The target is protein-disulfide reductase from Adineta steineri.

Target sequence: MAGVAKLFDGHILNKSDEKIDLDDEEYEETIIGLYFTASWCGPCQEFTPKLAKFYEQYSEEKNFEIIYIGSDDDEESFDEYYEKMPWLRLDFQQRKKVEELKKKFDIDGSPTLL

Starting nanobody, numbered sequentially along the chain: EVQLQASGGGLVQAGGSLRLSCAASGRNAIPLVMAWFRQAPGKEREFVTAINLIDESTSYTDSVKGRFTISRDNAKNTVYLEMNSLKPEDTAVYYCATSLTLIIGRLEYESTYEYWGQGTQVTVSS

Co-folded model of the target and the binder:
């Protein structure tokens, strides 16, 4: 996924709150999935555990990574929902970037996985 | 990009069975959903069935429920449509389709699918 790193401007974090550089050699051939979701979305609450199971079974074999792009209004809800996810996240503070990404990819529904 | 190859169509008598296959190929892509649509002569293309490749859940249009089954093989690059108890009204060109985008609740819409196969003819004689 060439150019994905610049979409996020280095604001991607892992479960340990470490910054992740998507331009790193580790990610050179990695397929990057963008998961647009929110804790208040009922269908998302049902789908996220299924996506987590799929990720745990296949992410290494098929060489992909997922980035949680959350639309929650408060950080507590965002963080609580992220506890259910094993993958990376866009920093909660990047509210403007979330809206930019939604426009860029024409996101008009949740959950959406790209 | 993803390329789809549909096969398995043919002529069958009413009450008979056919199995359609849709093989997906492509680089740097993970299909998230596969679907079958069909188009009878003089009609709009309509949704038949879909399988969510993340959780393997399936959906079917009412007219085929109980007669058609969508499945995939363990390699996850091929999806099958088992058509049983075929009726003359099932006569159509059957198209398989896929997407690298998954939007729950929109699997019945043609606009959901980015990649389409060329179709395979199924003809059911009375």
């Amino acid at each position: 996924m060439a150019g994905v790193a610049k979409l996020f401007d280095g604001h991607i974090l892992n479960k340990s709150d470490e910054k992740i550089d998507l331009d790193d050699e580790e990610y050179e051939e990695t397929i990057i999935g963008l998961y647009f979701t929110a804790s208040w979305c009922g269908p998302c609450q049902e789908f996220t555990p299924k996506l987590a199971k799929f990720y745990e079974q296949y992410s290494e074999e098929k060489n992909f990574e997922i980035i949680y792009i959350g639309s929650d209004d408060d950080e507590e809800s965002f963080d609580e929902y992220y506890e259910k996810m094993p993958w990376l996240r866009l920093d909660f503070q990047q509210r403007k970037k979330v809206e930019e990404l939604k426009k860029k990819f024409d996101i008009d529904g949740s959950p959406t996985l790209l | 990009e993803v390329q789809l190859q549909a096969s398995g169509g043919g002529l069958v008598q009413a009450g008979g069975s056919l199995r359609l296959s849709c093989a997906a190929s492509g680089r740097n892509a993970i299909p998230l959903v596969m679907a079958w649509f069909r188009q009878a002569p003089g009609k709009e293309r309509e949704f038949v069935t879909a399988i969510n490749l993340i959780d393997e859940s399936t959906s079917y249009t009412d007219s085929v429920k109980g007669r058609f089954t969508i499945s995939r093989d363990n390699a996850k690059n091929t999806v099958y449509l088992e058509m049983n108890s075929l009726k003359p009204e099932d006569t159509a060109v059957y198209y398989c389709a896929t997407s690298l985008t998954l939007i729950i609740g929109r699997l019945e819409y043609e606009s959901t699918y980015e990649y389409w196969g060329q179709g395979t003819q199924v003809t059911v004689s009375s």

All structures and binding outcomes here are computed predictions, not measurements.

The first mutant carries N28D, L32F, I54L and T101V. In the starting binder, Asn28 grazes target Ile31, Leu32 rests on target Leu113, Ile54 sits against the target's helical Phe47, Leu51 and Phe54, and Thr101 meets target Leu114. Predicted affinity decreases, so the start remains the running best. The mutant has no reliable pose, and contacts can't tell us which swap is responsible.

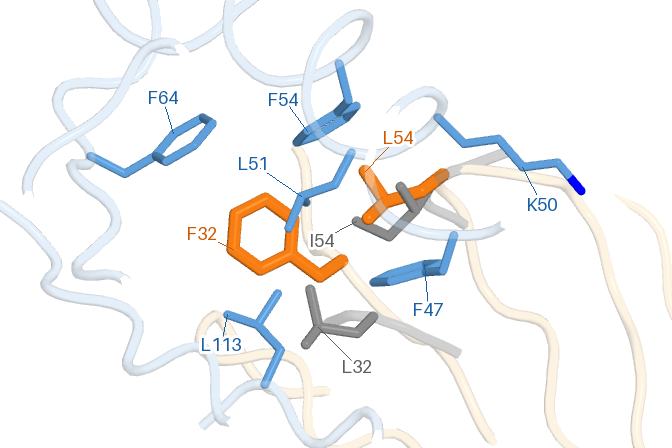
I54L and L32F near target Phe47, Phe54 and Leu113, with old side chains gray, new ones orange and target residues blue. The close-ups each come from a single predicted structure, whose polar contacts are dashed; the text follows the consensus of the predictions, so the two can differ.

Next come L53V, D55Y and T101V. In the binder's CDR2, Leu53 brushes target Phe54 and Asp55 forms a salt bridge with target Lys50, while Thr101 in CDR3 lies against target Leu114. This mutant is predicted to bind worse and is dropped. Its placement is uncertain, but tyrosine has no negative charge to pair with lysine, which may contribute.

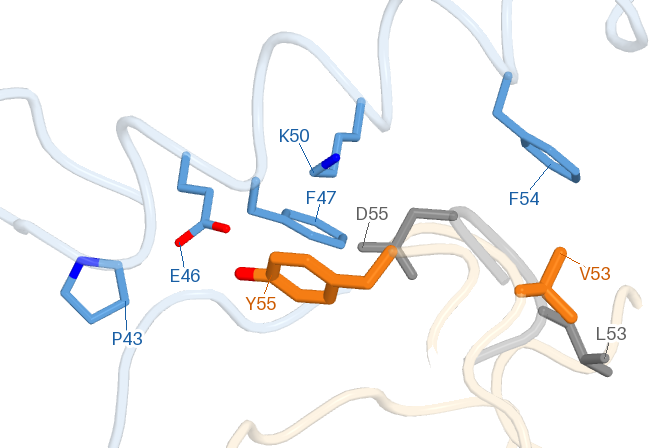
D55Y and L53V beside target Phe47, Lys50 and Phe54.

I54T, D55G, L100A and L102S go in together. Binder Ile54 and Asp55 cover the target helix, Leu100 skims target Leu113 and Leu114, and Leu102 contacts target Phe47 while making a backbone hydrogen bond to target Leu113. Predicted affinity falls, and the start stays. No dependable pose emerges, though smaller or more polar side chains would plausibly cover this greasy surface less well.

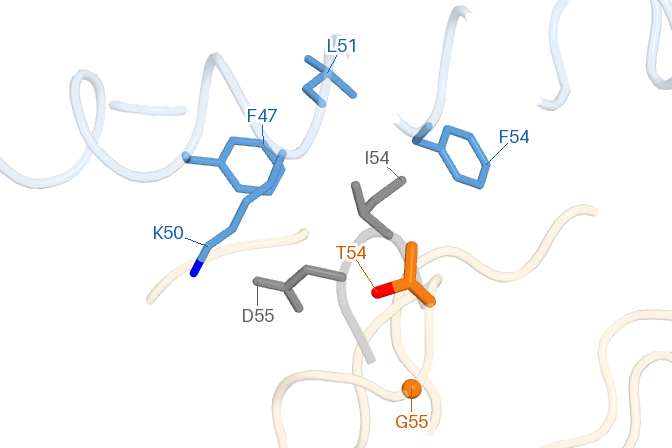
I54T and D55G overlaid on the earlier pose, with target Phe47, Lys50, Leu51 and Phe54.

I103T and E114A both sit in CDR3, where Ile103 leans on target Thr112 and Glu114 has no lasting target contact. Predicted affinity is essentially unchanged, and neither swap is kept. The new contacts can't be assigned reliably. Perhaps neither side chain matters much in this background, or their effects cancel.

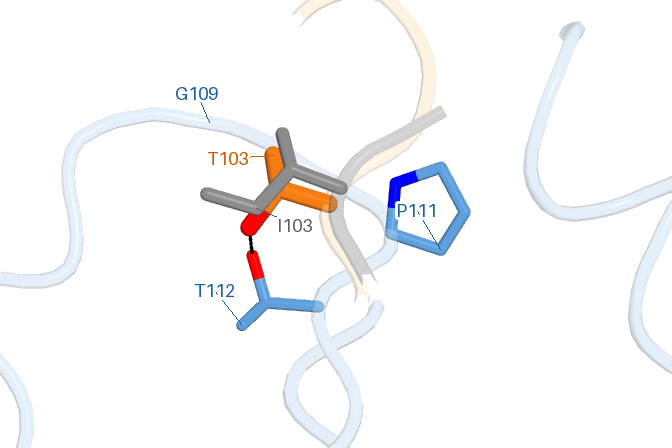
I103T next to target Gly109, Pro111 and Thr112.

I54S is paired with L100W. Binder Ile54 nestles among target Phe47, Leu51 and Phe54, whereas Leu100 only just reaches the target strand at Leu113 and Leu114. The pair is predicted to bind worse than the start and is discarded. There is no trustworthy pose, but serine may give up hydrophobic packing, and tryptophan may crowd the strand.

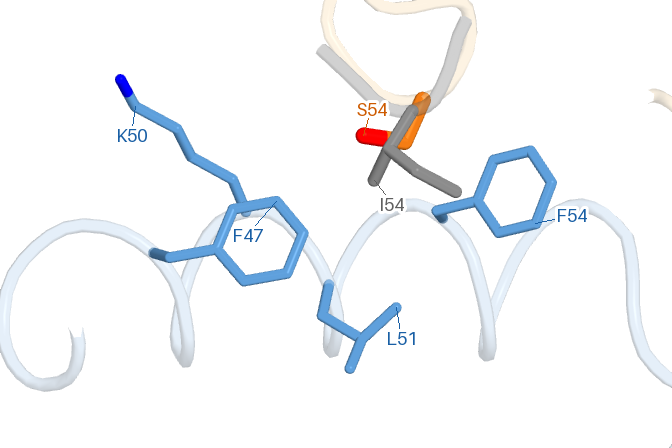
I54S overlaid on the earlier pose, with target Phe47, Leu51 and Phe54.

Now take L32Y, L100T, L102I and I104P. Binder Leu32 contacts target Leu113, Leu100 grazes that strand, Leu102 links target Phe47 with the Leu113 backbone, and Ile104 lies on target Phe47 and Pro111. Predicted affinity increases, making this the running best.

Tyr32 now reaches target Phe54 as well as Leu113. Ile102 keeps the backbone hydrogen bond and shifts its packing from target Phe47 to Leu113, while Thr100 and Pro104 keep their predecessors' contacts. The tyrosine ring plausibly helps by spanning helix and strand, and proline may stiffen CDR3, but no swap is isolated.

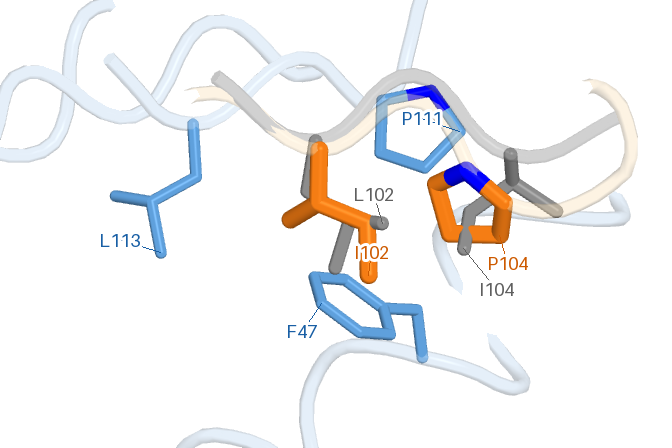
L102I and I104P with target Phe47, Pro111 and Leu113.

Y32L and T100L restore two starting residues. Binder Tyr32 spans target Phe54 and Leu113, and Thr100 lightly touches the target strand. Predicted affinity decreases sharply, so the running best stands. The mutant can't be placed with confidence, but the result suggests that Ile102 and Pro104 need Tyr32, Thr100 or both for the earlier gain.

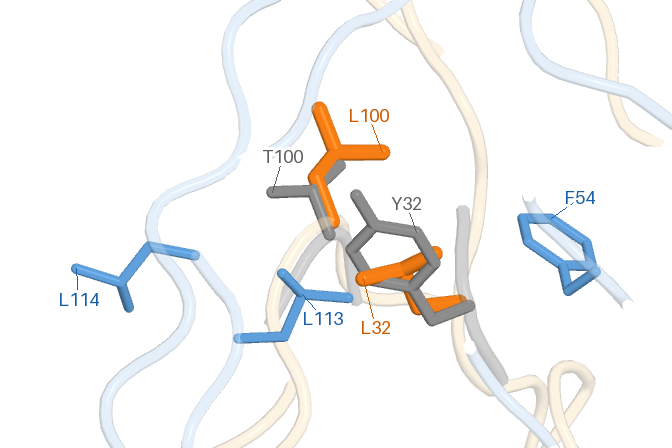
Y32L and T100L facing target Phe54, Leu113 and Leu114.

Another mutant combines Y32L, T100V and I103T. These replace the binder's ring on target Phe54 and Leu113, its threonine near target Leu114, and its isoleucine on target Thr112. It is predicted to bind much worse and is set aside. With no clear pose, losing the ring is only a suspected cause, although valine does roughly preserve threonine's shape.

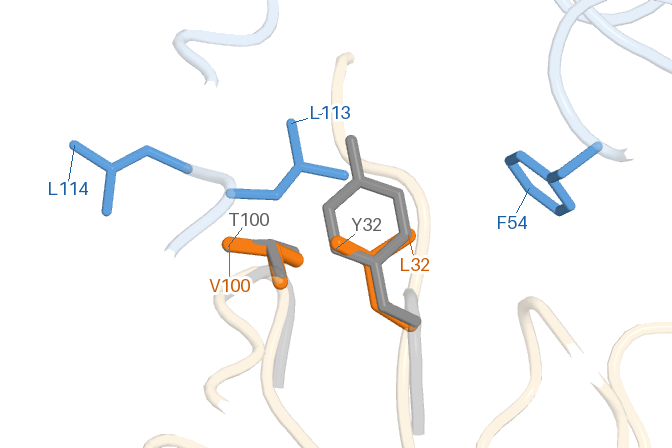
Y32L and T100V alongside target Phe54, Leu113 and Leu114.

The next swaps are I30W, T101M, I102M and R106Y. Ile30 in CDR1 fits among target Ile31, Lys62 and Phe64. Binder Thr101 and Ile102 lie along the target strand, and Arg106, salt-bridged to target Asp108 at the start, now only brushes it. A large decrease in predicted affinity rules the set out. The pose is unresolved; tryptophan may be too bulky, or flexible methionines may suit the strand less than beta-branched residues do.

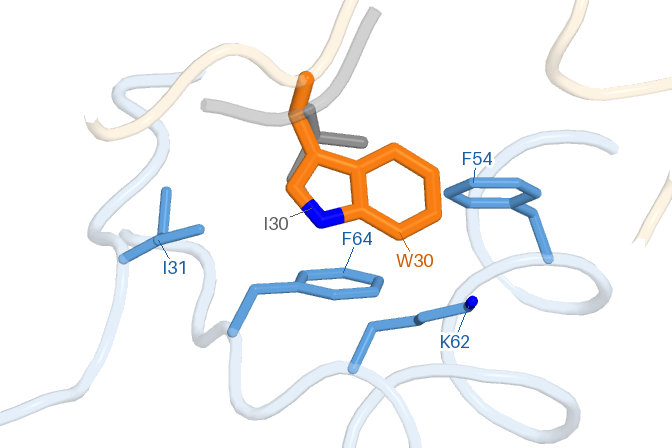
I30W among target Ile31, Phe54, Lys62 and Phe64.

N28P and Y32I change CDR1, where Asn28 skims target Ile31 and Tyr32 covers target Phe54 and Leu113. The mutant is predicted to bind worse, and the running best holds. Its contacts are uncertain. Isoleucine probably lacks the ring's reach, though proline could also distort the loop.

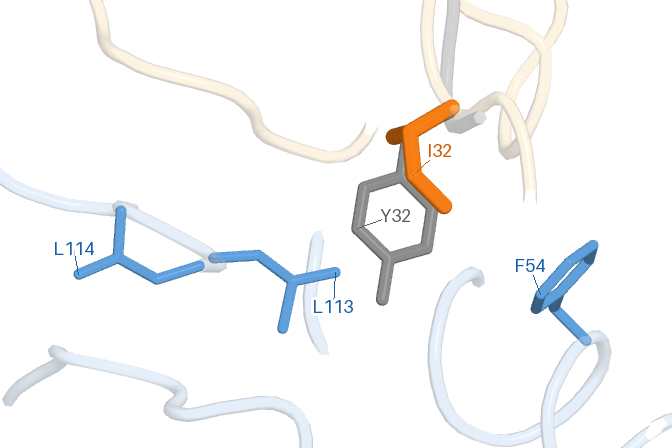
Y32I near target Phe54, Leu113 and Leu114.

With P104I and R106N, the binder residues replaced are Pro104, on target Phe47 and Pro111, and Arg106, at the edge of target Asp108. Predicted affinity decreases, so both swaps are dropped. No firm pose is available to explain this, but removing proline might loosen a useful bend in CDR3.

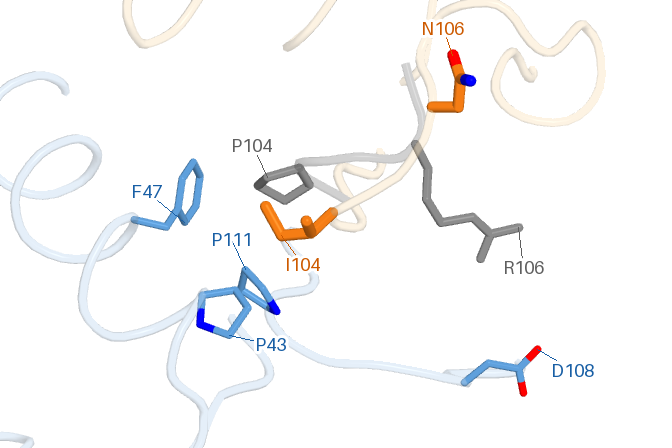
P104I and R106N with target Phe47, Asp108 and Pro111.

Y32L is then combined with R106L. Binder Tyr32 rests on target Phe54 and Leu113, while Arg106 hardly meets target Asp108. The result is predicted to bind far worse and isn't kept. Its pose is unreliable, but every Y32L mutant so far has fallen steeply with different partner swaps, which points to the tyrosine.

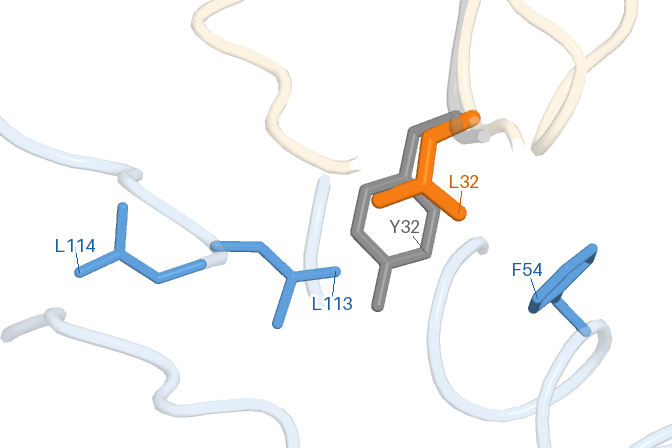
Y32L beside target Phe54, Leu113 and Leu114.

I103T and R106S replace binder Ile103, which sits on target Thr112, and Arg106, which grazes target Asp108. This mutant is predicted to bind better and becomes the running best.

Thr103 only brushes target Pro111 and Thr112, and Ser106 has no stable contact. Elsewhere, binder Asn74 gains packing against target Tyr58 and a backbone hydrogen bond to target Lys62, and Ile102 picks up target Phe47 as Pro104 leaves it. Smaller side chains may let the nanobody settle differently. I103T has appeared before without a gain, so its context seems to matter.

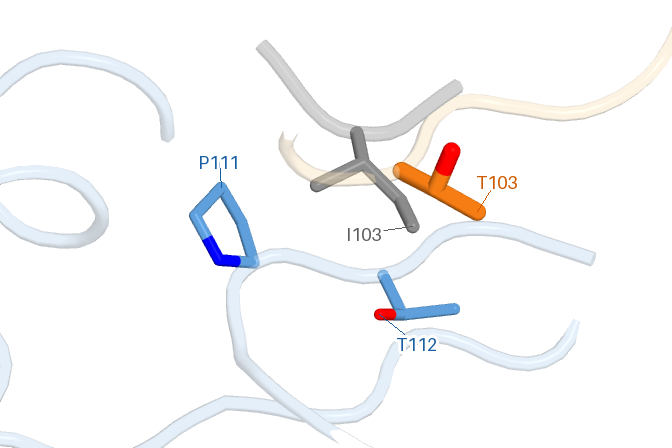
I103T with target Pro111 and Thr112.

N28S, A29I and I54R follow. Binder Asn28 lightly touches target Met1 and Ile31, Ala29 also skims that Ile31, and Ile54 lies against target Phe47, Lys50, Leu51 and Phe54. Predicted affinity drops steeply, leaving the running best in place. No pose is convincing, but arginine would put a positive charge on a hydrophobic patch beside a lysine, a likely mismatch.

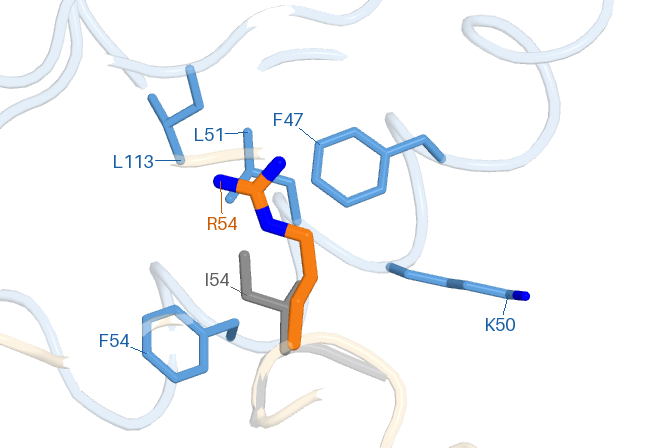
I54R overlaid on the earlier pose, with target Phe47, Lys50, Leu51 and Phe54.

Consider L53N with I102T. Binder Leu53 just reaches target Phe54, and Ile102 contacts target Phe47 and Leu113, hydrogen bonding to the latter's backbone. The mutant is predicted to bind much worse and is rejected.

Both new residues retain those contacts, including the hydrogen bond, but binder Tyr32 loses its packing against target Phe54. That loss may matter, as may the cost of burying polar groups against nonpolar side chains. A contact can survive while its chemistry becomes less favorable.

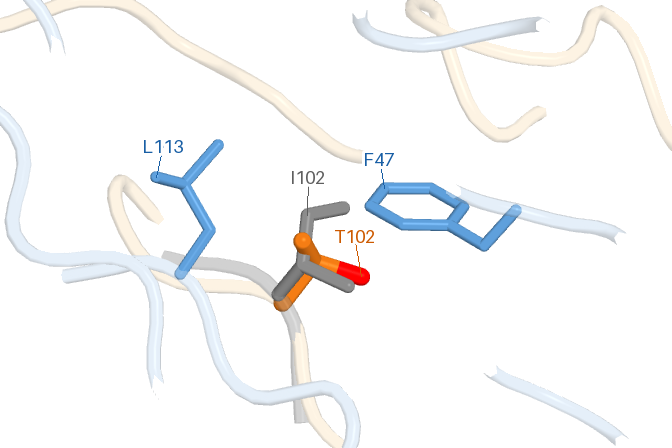
I102T with target Phe47 and Leu113.

N28G, T112S and E114A alter binder Asn28, which grazes target Met1 and Ile31, and the binder's own Thr112 and Glu114, CDR3 residues with no persistent target contact. Predicted affinity increases, and all three swaps join the running best.

Gly28 still brushes target Ile31, Ser112 and Ala114 gain no steady contact, and binder Asn74 loses its hydrogen bond to target Lys62. These contacts don't explain the gain, though a change in loop conformation is possible.

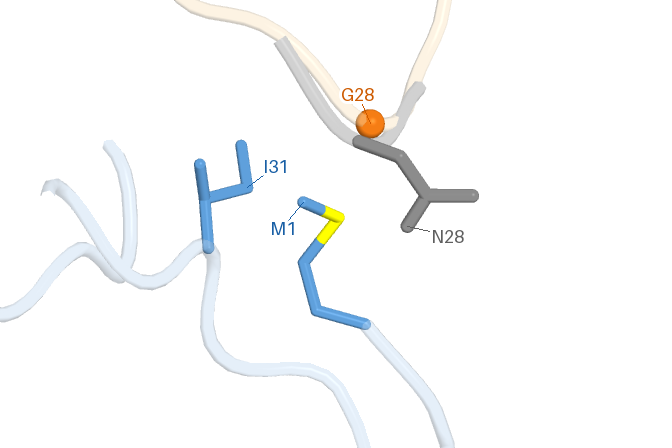
N28G near target Met1 and Ile31.

D55Y, T101H and T103F replace binder Asp55 on target Lys50, Thr101 on target Leu114, and Thr103 at the fringe of target Pro111 and Thr112. Predicted affinity decreases greatly, and none is carried forward.

Tyr55 lies on target Phe47 instead of Lys50, His101 still meets target Leu114, and Phe103 presses against target Pro111 and Thr112. Fuller contact at position 103 is evidently not enough. Losing the acid near the lysine, or crowding the strand with rings, could outweigh it.

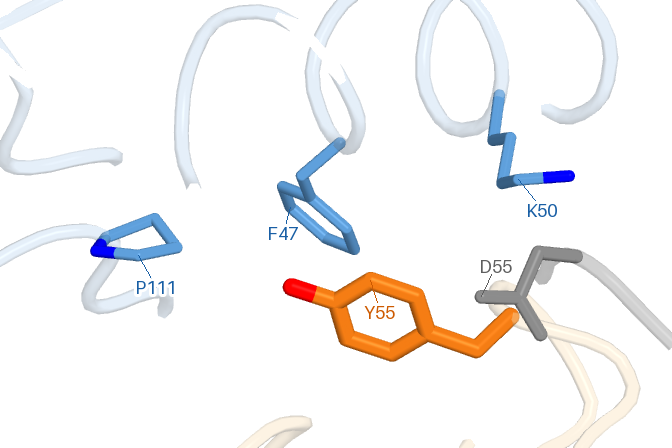
D55Y with target Phe47, Lys50 and Pro111.

Y32M, I54M, D55W and I102H span all three CDRs. Binder Tyr32 and Ile102 each bridge the target's helix and strand, Ile54 covers target Phe47, Leu51 and Phe54, and Asp55 rests on target Lys50. This combination is predicted to bind far worse and is dropped. It has no reliable pose, but reshaping so much of the central packing probably spoils the fit.

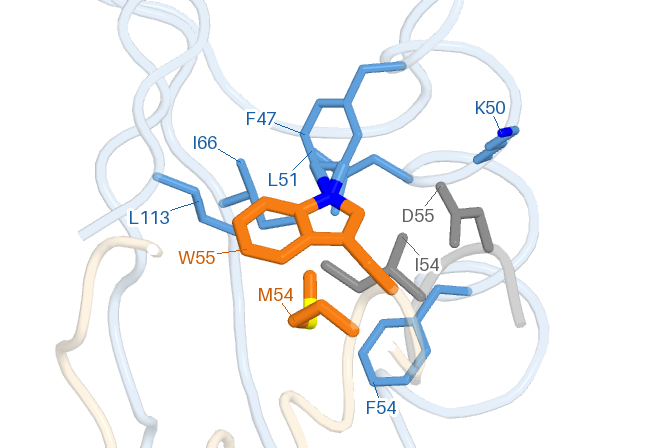
I54M and D55W near target Phe47, Lys50, Leu51 and Phe54.

The overall best design carries N28G, L32Y, L100T, L102I, I103T, I104P, R106S, T112S and E114A. It is predicted to bind far better than the start, and its interface is modelled with confidence.

Final sequence: EVQLQASGGGLVQAGGSLRLSCAASGRGAIPYVMAWFRQAPGKEREFVTAINLIDESTSYTDSVKGRFTISRDNAKNTVYLEMNSLKPEDTAVYYCATSTTITPGSLEYESSYAYWGQGTQVTVSS

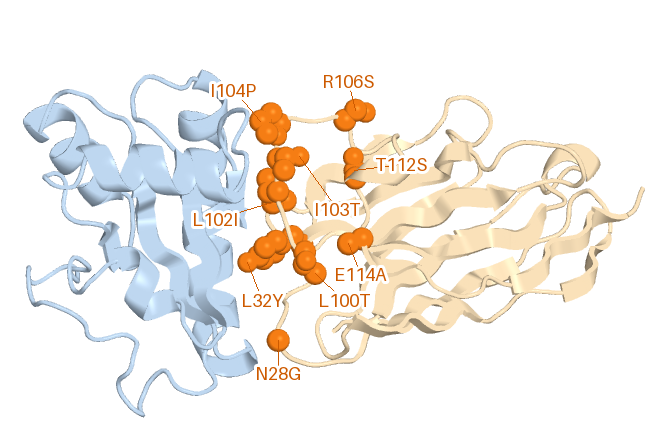
The final complex, with the target pale blue, the binder pale orange and side chains that differ from the start as orange spheres.

The predictions favor a binder that covers the hydrophobic surface formed by target Phe47, Leu51, Phe54 and Leu113. On the binder, that means tyrosine at 32 to span helix and strand, isoleucine at 54 against the helix, and isoleucine at 102, whose backbone bonds to target Leu113. Around them, Ile30 fits against target Ile31, Phe54, Lys62 and Phe64, Asp55 meets target Lys50, and Thr101 lies on target Leu114. Pro104 rests on target Gly109 and Ser110, and framework Asn77 hydrogen bonds to target Lys62. Small residues suit binder positions 28, 100, 103 and 106 in this design.

The predictions disfavor trading Tyr32 for a nonaromatic residue, putting polar or charged groups at 54 or 102, and adding bulky rings at 30, 55 or 101. Since every mutant combines swaps, these preferences are inferences, with the one for Tyr32 best supported.